The target is the flavodoxin-like domain-containing protein from Rhodanobacteraceae, and the binder is a 63-residue minibinder.

Target sequence: MLIVCYSRSGTTARVGDALARRLGTDVVMIQDQRTHGRVSVWRAMLDRLFNTLPPIAPIATPLDSHDLIVLGTPVWGGRAAAPMRRFLKDYGPSLPAVAFFCTMGGSGAASTFEDMQARLGKPPRASCSFDAKALNNGSYLGALDHFAMQLAGDAHSPLPRQPAPGGIPMHR

Starting design, the first parent: MTLEEEKRLLREFMDNEPGVSRSDLAESRELKRNGTPDDKALAKEMLDRVAADPAKYLEDPDQ

The two are predicted to dock like this:
Amino acid sequence: MLIVCYSRSGTTARVGDALARRLGTDVVMIQDQRTHGRVSVWRAMLDRLFNTLPPIAPIATPLDSHDLIVLGTPVWGGRAAAPMRRFLKDYGPSLPAVAFFCTMGGSGAASTFEDMQARLGKPPRASCSFDAKALNNGSYLGALDHFAMQLAGDAHSPLPRQPAPGGIPMHR
Amino acid sequence: MTLEEEKRLLREFMDNEPGVSRSDLAESRELKRNGTPDDKALAKEMLDRVAADPAKYLEDPDQ
């Protein structure tokens, strides 16, 4: 299993790193090639408004050598971040089974996972969302532990597992 | 898109991905000075929200 994550402000990356430590897996970061630094809030808004798919750095890691790819994104106006949407277009056909997580201010997880599923053409085995309040006060860690256990079980199971207690239920 | 719809999107971005950087603040101050009337209003919205709750929105609250 491998985690593939995009993060503008570092919040999503922090969750991805914490998940990776629990699972004993690697994280591959999606990088927007248009900027050498952090994408601004204004650039992110423009990309969301115009549905821009920015060029991303090539991912050398063989994604099809894994049984499960865990995709992490911040919520951008009820969608996955533009670089994640580019990744799904370029690499989506070669992905094995997938799971989703997102970071959000307080809402938008369901529509974000619907956007990811629509662009990928298949449902995730599991999904979980982490809002800013839970991230800031540490209460997200219980949901993160449950999500990690779910992913470890789903790597060997053909059937969907129950949703994480603190996350958004997997939509069927 | 109306100004109110753009303000709503900005608020969603700020709440869904907190971490306003120094460069975000500098860009916002420039838009407030030299932007169109709509750009000035959006920049004011961001700057006012950061000022009201810096710990929530700033990447580095010592900014």
């Amino acid at each position: 299993m491998l985690i593939v994550c995009y993060s503008r402000s570092g919040t999503t990356a922090r969750v991805g790193d914490a998940l990776a430590r629990r699972l004993g897996t690697d994280v591959v970061m999606i990088q927007d090639q248009r900027t050498h630094g952090r994408v601004s809030v204004w650039r992110a808004m423009l990309d969301r408004l115009f549905n821009t798919l920015p060029p991303i750095a090539p991912i050398a890691t063989p994604l099809d050598s894994h049984d499960l790819i865990v995709l992490g994104t911040p919520v951008w106006g009820g969608r996955a971040a533009a670089p994640m949407r580019r990744f799904l277009k370029d690499y989506g056909p070669s992905l094995p089974a997938v799971a989703f997580f997102c970071t959000m201010g307080g809402s938008g997880a369901a529509s974000t996972f619907e956007d990811m599923q629509a662009r990928l053409g298949k449902p995730p085995r599991a999904s979980c969302s982490f809002d800013a309040k839970a991230l800031n006060n540490g209460s997200y860690l219980g949901a993160l532990d449950h999500f990690a256990m779910q992913l470890a079980g789903d790597a060997h199971s053909p059937l969907p597992r129950q949703p994480a207690p603190g996350g958004i239920p997997m939509h069927r | 898109m109306t100004l109110e719809e753009e303000k709503r999107l900005l608020r969603e971005f700020m709440d869904n991905e907190p971490g306003v950087s120094r460069s975000d603040l500098a860009e916002s101050r420039e838009l407030k000075r030299n932007g169109t009337p709509d750009d000035k209003a959006l920049a004011k919205e961001m700057l006012d929200r950061v000022a009201a709750d810096p710990a929530k929105y700033l990447e580095d609250p010592d900014q």

Everything here is computed, not measured: structures come from a prediction model, and that model's interface score, not an assay, decides whether a replacement is called better or worse.

Step 1 makes two replacements in the starting design, Asn16Glu and Lys32Ala. Position 16 is near the end of the binder's helix 1, where a neutral amide gives way to an acid; position 32 is in helix 2, where a long positive side chain is cut to a methyl group. Does the pair help?

Prediction: No. The double variant is less likely to bind, by the model, and the starting design stays the parent. There, Asn16 packs against the target's Met104 and Gly105 and its side chain hydrogen-bonds to the backbone of Gly105, while Lys32 has no steady target contact. The variant has no reliably placed interface, so its new contacts can't be read. The added negative charge at 16 may be unwelcome, but the pair is not separated here.

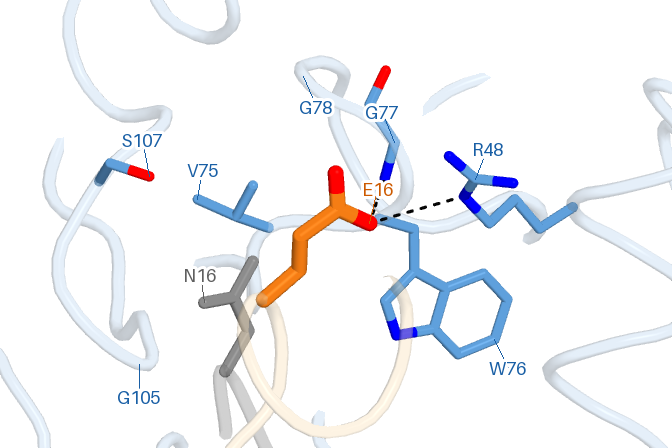
Close-up of Asn16Glu, old side chain gray and new one orange, with target residues including Arg48, Val75, Trp76 and Gly105 in blue. Here and below, any dashes link polar atoms that lie close in one sampled model; only those that persist from model to model count as bonds in the text.

Step 2 returns to the starting design and makes one replacement, Leu10Tyr, in the middle of helix 1. A greasy, branched side chain becomes a larger aromatic one with a hydroxyl group. What follows?

Prediction: The variant is less likely to bind, by the model, so the parent is unchanged. Leu10 packs on the target's Trp42 and Met45, two largely nonpolar neighbors. Tyr10 can't be placed with confidence. Its extra bulk and polar hydroxyl perhaps suit this spot less well than leucine does.

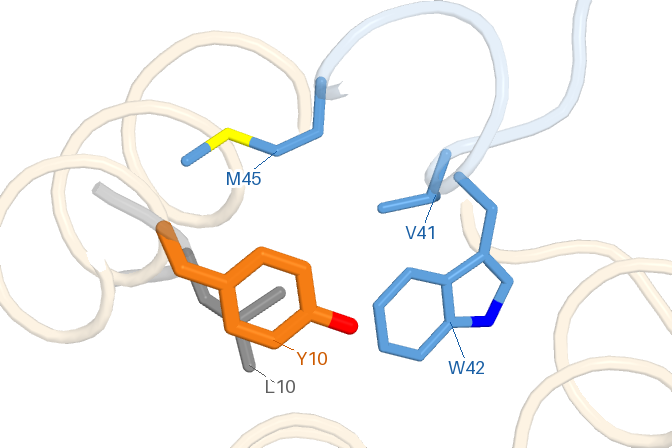
Close-up of Leu10Tyr with the target's Val41, Trp42 and Met45.

Step 3 tries Glu6Arg and Glu17Gln together. Position 6 is early in helix 1 and reverses its charge; position 17 is in the loop after helix 1 and keeps its size but loses its charge. Better, worse or neither?

Prediction: Neither. The variant is about as likely to bind as the parent, by the model, and is not carried forward. Glu17 starts with a salt bridge to the target's Arg8, side-chain hydrogen bonds to Trp76 and to the backbone of Arg8 and Ser9, and packing on Arg8 and Pro74. Gln17 gives up the salt bridge, yet hydrogen-bonds to Arg8 and to the backbone of Val75 and packs on Trp76. Position 6 goes from a faint touch on Met45 to nothing steady. The new polar contacts may offset the lost charge pairing.

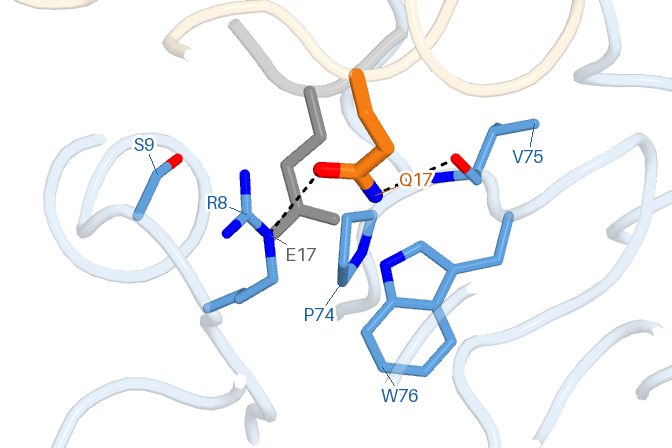
Close-up of Glu17Gln with the target's Arg8, Ser9, Pro74, Val75 and Trp76.

Step 4 alters two nonpolar residues of the starting design: Phe13Met in helix 1 and Leu31Phe in helix 2. One position loses an aromatic ring and the other gains one. Is the exchange worthwhile?

Prediction: Yes. The pair is more likely to bind, by the model, and becomes the new parent. Met13 packs on the same target residues as Phe13 did: Ala44, Met45, Arg48 and Trp76. Phe31, like Leu31, packs on Trp42. An aromatic ring against Trp42 is a plausible gain, though the two replacements can't be credited separately. Nearby, Glu17 loses its salt bridge with Arg8 but picks up contacts with Ser7 and the backbone of Thr11.

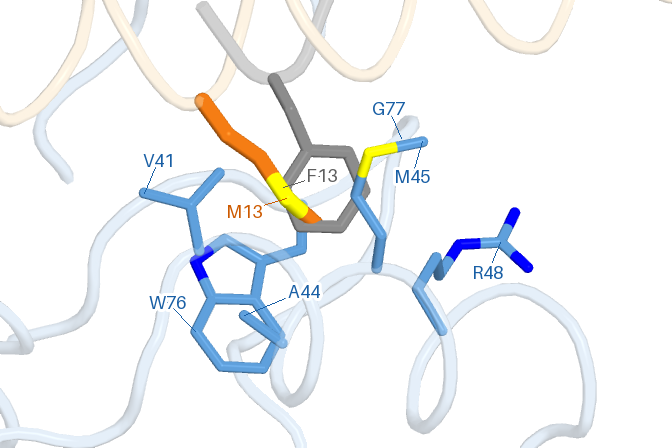
Close-up of Phe13Met with the target's Ala44, Met45, Arg48 and Trp76 among the residues drawn.

Step 5 starts from that parent, with Met13 and Phe31 in place. It combines Leu9Glu, in helix 1, with Glu17Trp, in the following loop. One site gains a charge; the other loses one and gains a large aromatic. How does the design fare?

Prediction: Badly. It is much less likely to bind, by the model, and the parent stands. Leu9 packs on the target's Met45, Arg48 and Leu49. Glu17 packs on Ser7, Arg8, Thr11 and Pro74 and hydrogen-bonds widely along the stretch from Ser7 to Thr12. Neither new residue has a dependable position. A charge at 9 is probably a poor match for Met45 and Leu49, but Trp17 may matter as much.

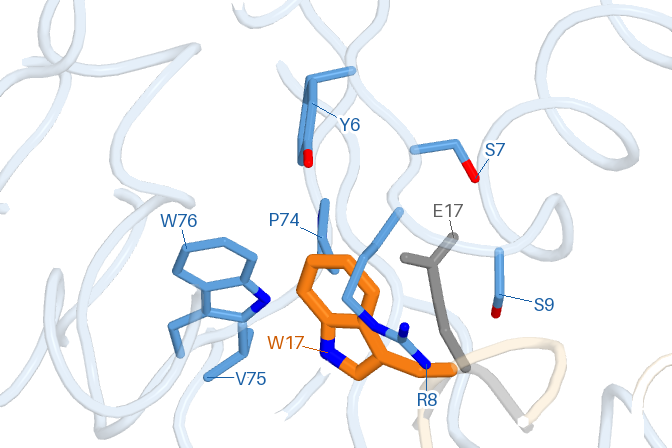
Close-up of Glu17Trp, the variant laid onto the earlier design's pose, with target residues including Ser7, Arg8, Pro74 and Trp76.

Step 6 makes a single replacement, Asp39Met, in helix 3. A short, charged side chain becomes a longer, nonpolar one. Does that matter?

Prediction: Very much. The variant is much more likely to bind, by the model, and it becomes the parent. Yet neither Asp39 nor Met39 makes a steady target contact. Elsewhere, the backbone of Asp24 gains a hydrogen bond to Trp42, while Leu10 stops packing on Trp42, the salt bridge from Asp24 to Arg8 goes, and so does a hydrogen bond from Glu27 to Ser40. These contacts don't explain the size of the gain.

Step 7 builds on the Met39 parent with Gly19Leu, in the loop between helices 1 and 2, and Asp24Ser, in helix 2. A bulky side chain appears where there was none, and an acid becomes a small neutral residue. Can the parent absorb both?

Prediction: It can't; the variant is much less likely to bind, by the model, and is dropped. Asp24 packs on Ser40, Val41 and Trp42, its side chain hydrogen-bonds to the backbone of Val41, and its own backbone bonds to Trp42. Ser24 only grazes the same three residues. Leu19 touches Arg8 and Ser9 lightly, much as Gly19 did with Arg8, Arg38 and Val41. Serine's smaller, uncharged side chain may be a poor stand-in for aspartate, but Leu19 could share the blame.

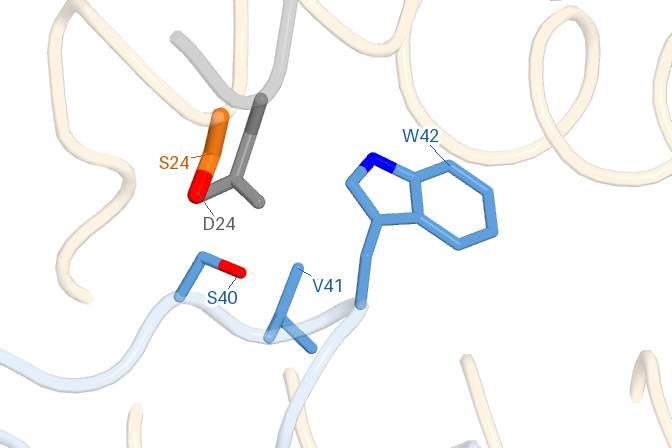
Close-up of Asp24Ser with the target's Ser40, Val41 and Trp42.

Step 8 keeps the same parent and applies Thr2Ser, in the loop at the start of the chain, and Pro18Gly, in the loop after helix 1. Both replacements make the side chain smaller. Is that harmless?

Prediction: Far from it: the pair is much less likely to bind, by the model, and the parent remains. Position 2 has no steady target contact before or after. Pro18 lies lightly against Ser9 and Thr11, and Gly18 loses even that, perhaps because it has no side chain to offer. The backbone hydrogen bonds from Glu17 to Arg8 and from Asp24 to Trp42 also vanish, despite new contacts from Glu12, Asn16 and Glu17.

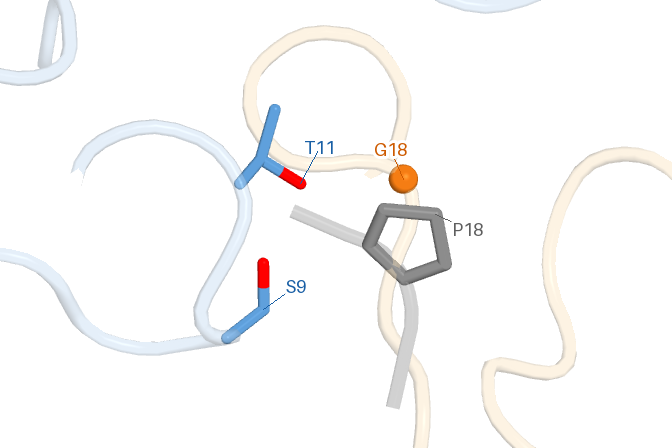
Close-up of Pro18Gly with the target's Ser9 and Thr11.

Step 9 shortens two residues of the parent: Met13Gly in helix 1 and Glu17Asp in the loop. The first removes a side chain altogether; the second keeps the charge on a shorter one. What does the model make of it?

Prediction: The variant is much less likely to bind, by the model, so nothing is carried forward. In the parent, Met13 packs on the target's Ala44, Met45 and Trp76; Glu17 packs on Arg8 and Pro74 and its backbone hydrogen-bonds to Arg8. The new residues have no trustworthy placement. Glycine can't fill the space methionine did, a likely cost, but the effect of Asp17 is not isolated.

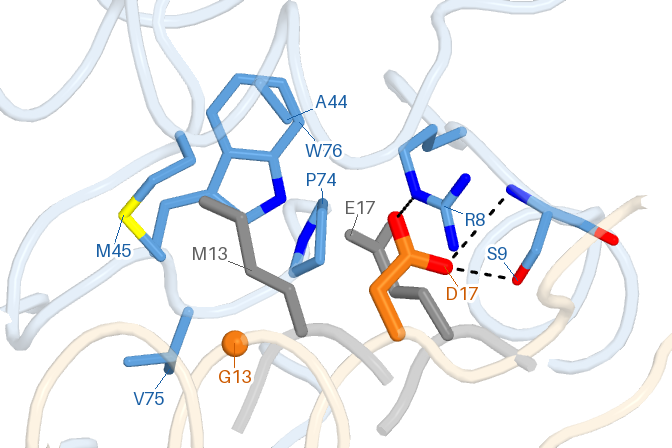
Close-up of Met13Gly and Glu17Asp with target residues including Arg8, Ala44, Met45, Pro74 and Trp76.

Step 10 pairs Asp15His, in helix 1, with Glu59Ser, in the loop near the end of the chain. Each removes an acid. Would the parent miss them?

Prediction: It would. The design becomes much less likely to bind, by the model, and the parent holds. His15 packs on Gly105, where Asp15 only brushed Ala132. Glu59 has a salt bridge with the target's Arg38, and uncharged Ser59 has no steady contact. Asp24 also loses its packing on Ser40 and its backbone hydrogen bond to Trp42. The lost salt bridge is one possible cause, but the contacts don't show which replacement does the harm.

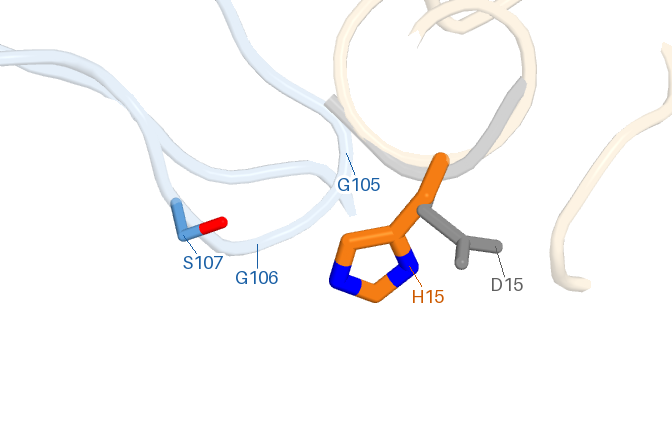
Close-up of Asp15His, the old binder laid onto the new pose, with the target's Gly105, Gly106 and Ser107.

Step 11 puts Glu17Pro in the loop after helix 1 and Ser28Thr in helix 2. The first trades an acid for a nonpolar residue; the second adds a methyl group and keeps the hydroxyl. Does the combination improve the parent?

Prediction: No; it is much less likely to bind, by the model, and is set aside. The whole binder shifts on the target. Pro17 gives up Arg8 and Pro74 for a slight touch on Gly105. Thr28 keeps the hydrogen bond to Trp42 and adds packing there. Met13 gains Arg48 and Gly77 but loses Ala44, and Asn16 loses Met104. The loss of a charged, polar side chain beside Arg8 may be costly, though the pair is not separated.

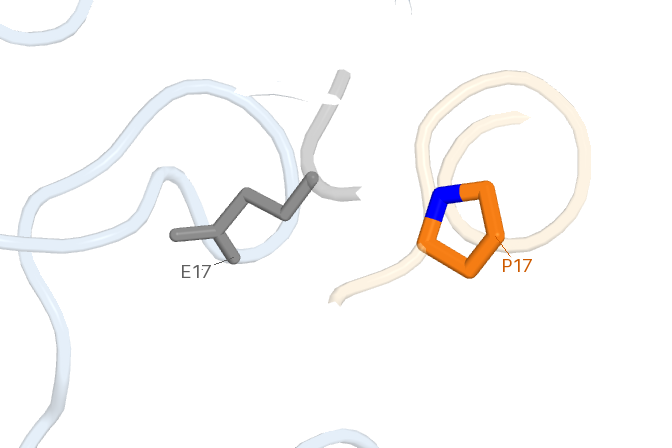
Close-up of Glu17Pro, the old binder laid onto the new pose, with no target residue close enough to be drawn.

Step 12 isolates Glu17Gln on the current parent. The side chain keeps almost the same size and stays polar, but its negative charge goes. Is the charge dispensable?

Prediction: Apparently not here. The variant is much less likely to bind, by the model, and the parent is kept. Gln17 retains the backbone hydrogen bond to Arg8 and the packing on Arg8 and Pro74, and adds a side-chain hydrogen bond to Arg8 and packing on Trp76. The contact list therefore looks no poorer. Losing a negative charge next to Arg8 is a reasonable suspect, but the same replacement, alongside Glu6Arg, was neutral in the starting design, so the explanation is tentative.

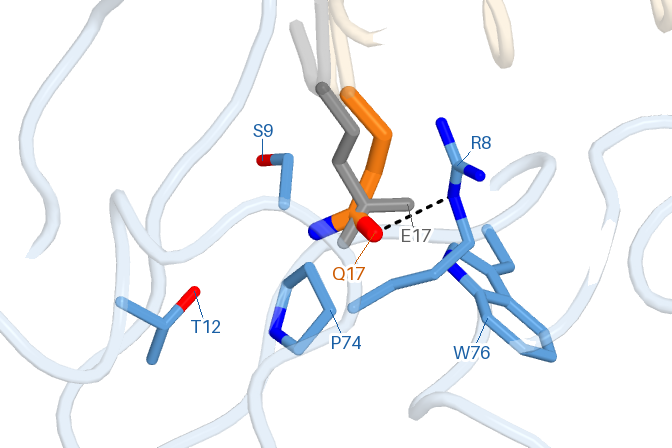
Close-up of Glu17Gln with the target's Arg8, Ser9, Thr12, Pro74 and Trp76.

Step 13 enlarges two small residues of the parent: Val20Tyr, in the loop leading to helix 2, and Ala43Thr, in helix 3. Is there room for them?

Prediction: Probably not. The pair is much less likely to bind, by the model, and the parent is unchanged. Val20 lightly touches the target's Val41, and Ala43 lightly touches Trp42. Neither larger residue has a settled position. Added bulk at these close but sparse contacts may be the problem; which site matters more is unknown.

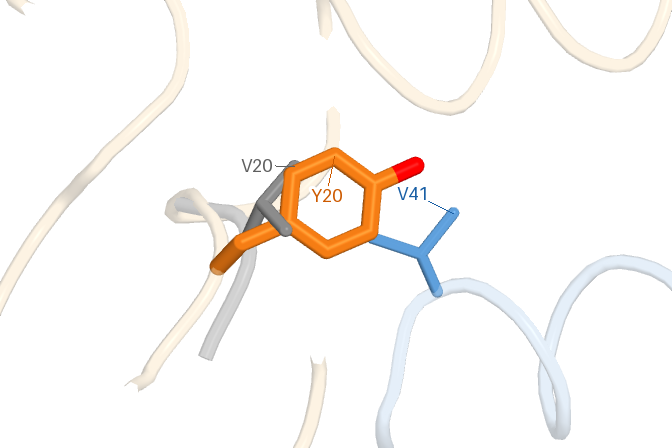
Close-up of Val20Tyr, the variant laid onto the earlier design's pose, with the target's Val41.

Step 14 changes only Met46Leu, in helix 3. Both residues are nonpolar, but leucine is shorter and branched. Are they interchangeable?

Prediction: Not quite: the variant is less likely to bind, by the model, and the parent stays. Met46 packs on both Val41 and Trp42 of the target, while Leu46 keeps only Trp42. Leucine's shorter side chain may account for the missing contact. Asp24 also loses its packing on Ser40 and its backbone bond to Trp42, which new contacts from Glu17 and Ser28 don't appear to repay.

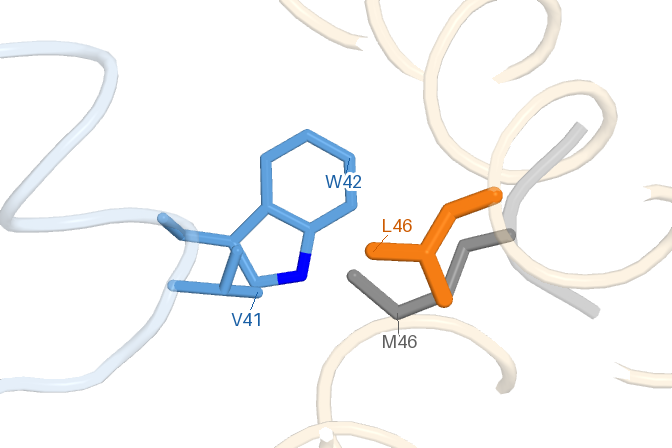
Close-up of Met46Leu with the target's Val41 and Trp42.

Step 15 tests Asn16Glu by itself on the current parent. The side chain near the end of helix 1 becomes longer and negatively charged. Does the extra reach pay off?

Prediction: It doesn't. The variant is much less likely to bind, by the model, and is not kept. This happens even though Glu16 contacts more of the target: it packs on Pro74, Thr103, Met104 and Gly105 and hydrogen-bonds to Thr103, where Asn16 packs on Met104 alone. Asp24 loses its backbone bond to Trp42. The contacts don't explain the drop; a charge where a neutral amide sat is one possibility.

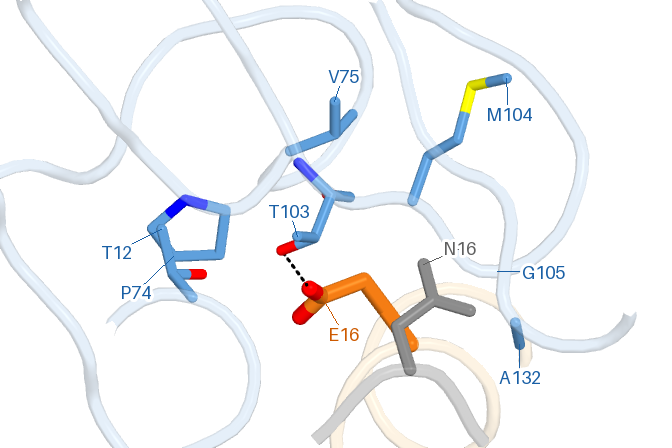
Close-up of Asn16Glu with target residues including Pro74, Thr103, Met104 and Gly105.

Step 16 places Glu17Tyr and Gly19Asp in the loop after helix 1. An aromatic replaces the acid at 17, and an acid appears at 19. Does moving the charge work?

Prediction: The model says no: this variant is much less likely to bind, and the parent survives. Glu17 has its backbone bond to Arg8 and its packing on Arg8 and Pro74; Gly19 barely meets Arg8, Arg38 and Val41. The replacements have no reliable pose to compare. Tyrosine's bulk and missing charge may suit position 17 poorly, but Asp19 can't be ruled out.

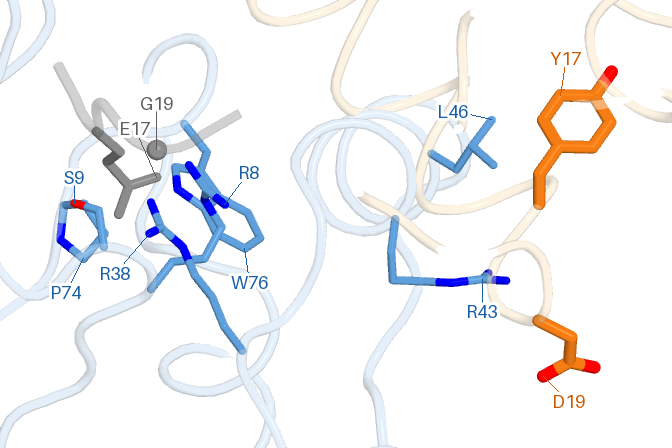
Close-up of Glu17Tyr and Gly19Asp, the variant laid onto the earlier design's pose, with target residues including Arg8, Arg38, Pro74 and Trp76.

Step 17 combines Leu9Ile, in helix 1, with Glu27Met, in helix 2. The first only changes the shape of a nonpolar side chain; the second replaces an acid with a nonpolar residue of similar length. What is the result?

Prediction: A large gain. The pair is much more likely to bind, by the model, and becomes the parent. Ile9 keeps Met45, drops Arg48 and Leu49, and adds Gly77. Met27 packs on Trp42, as Glu27 did, and an uncharged side chain is arguably the better partner for that aromatic surface. Glu6 now packs on Leu49, and Glu12 on Gly105 and Gly106. Credit can't be divided between the two replacements.

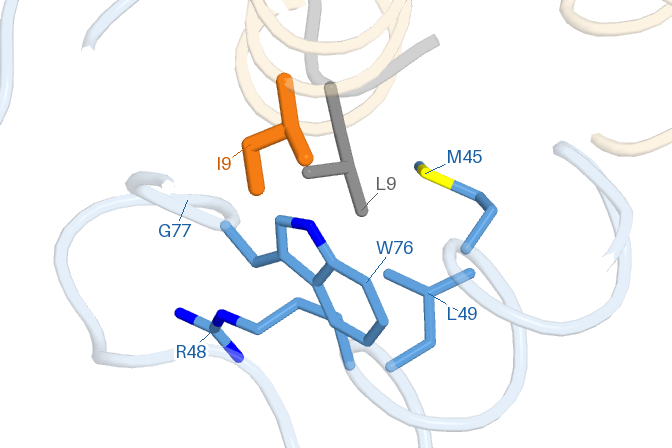
Close-up of Leu9Ile with the target's Met45, Arg48, Leu49, Trp76 and Gly77.

Step 18 takes this parent, with Ile9 and Met27, and introduces Ile9Phe in helix 1 and Glu17Leu in the loop. Both new residues are nonpolar, and the first is also larger. Does more greasy surface help?

Prediction: On the contrary, the variant is much less likely to bind, by the model, and the parent remains. Ile9 packs on Met45 and Gly77. Glu17 packs on Arg8 and Pro74, and its side chain hydrogen-bonds to Trp76 and to the backbone of Arg8. No confident position emerges for either newcomer. Leucine can't make Glu17's side-chain hydrogen bonds, a plausible cost, while the share due to Phe9 is unknown.

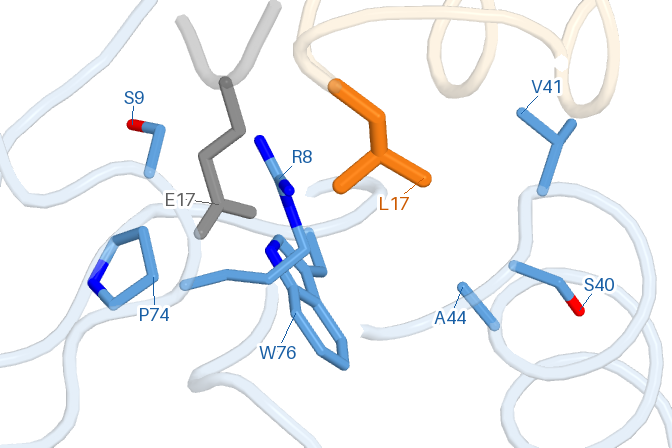
Close-up of Glu17Leu with target residues including Arg8, Ser9, Pro74 and Trp76.

Step 19 replaces one residue of the same parent, Glu59His, in the loop near the end of the chain. An acid becomes an aromatic ring that can carry a positive charge. Does the binder suffer?

Prediction: Hardly at all; it is about as likely to bind, by the model, and the parent is retained. Glu59 packs on Arg38 and forms a salt bridge with it. His59 instead packs on Val39. New hydrogen bonds also appear, from the backbone of Gly19 to Arg8, from the side chain of Ser21 to the backbone of Val39, and from Asp24 to Ser40. These may offset the lost salt bridge.

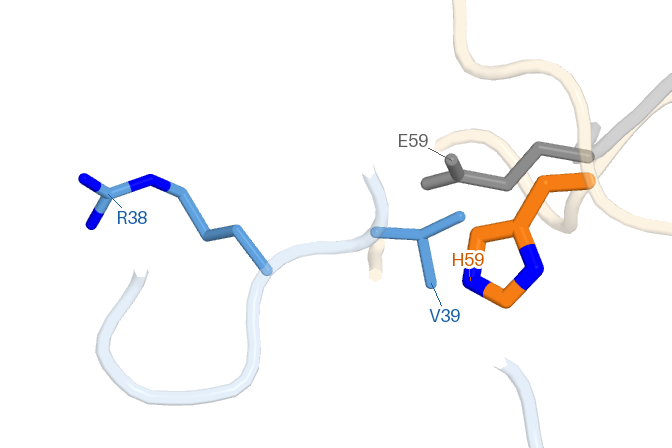
Close-up of Glu59His with the target's Arg38 and Val39.

The best design is therefore the parent from step 17, which carries Leu9Ile, Phe13Met, Glu27Met, Leu31Phe and Asp39Met. By the model, it is much more likely to bind than the starting design.

Final sequence: MTLEEEKRILREMMDNEPGVSRSDLAMSREFKRNGTPDMKALAKEMLDRVAADPAKYLEDPDQ

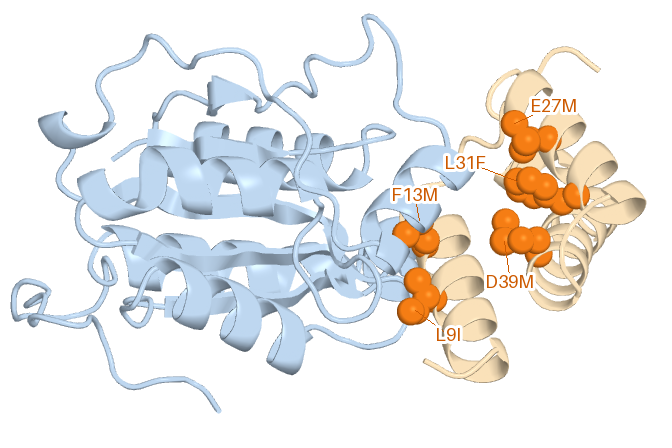
The whole final complex, target pale blue and binder pale orange, with the side chains that differ from the start as orange spheres.

What does this target want from a binder? The predictions favor a nonpolar surface around the target's Trp42. In the final design, Met27, Phe31, Met39, Leu42 and Met46 all pack there. Met39 brings a large predicted gain on its own, although its contact with Trp42 appears only in the final model; Met27 and Phe31 arrived with partners, so their shares are unknown. Met46 is preferred to leucine.

Along helix 1, the predictions favor medium-sized nonpolar side chains at 9, 10 and 13, facing Met45 and its neighbors. Tyrosine at 10 is disfavored by itself. Glutamate or phenylalanine at 9 and glycine at 13 appear only in failing pairs, so those warnings are softer. At 16, a neutral asparagine is the better choice: glutamate loses alone and in a pair, even when it makes more contacts.

The loop after helix 1 favors glutamate at 17, near Arg8, Pro74 and Trp76. Glutamine is neutral there once, with a partner in the starting design, but much worse alone later. Tryptophan, tyrosine, leucine, proline and aspartate all fail in company. Keeping Pro18, Gly19 and Asp24 is prudent, though none was tested alone. Glu59 can pair with Arg38, but histidine does about as well, so that salt bridge doesn't look essential.

The things to avoid, then, are charge against the nonpolar patch, bulk in the tight loop, and trust in contact counts alone.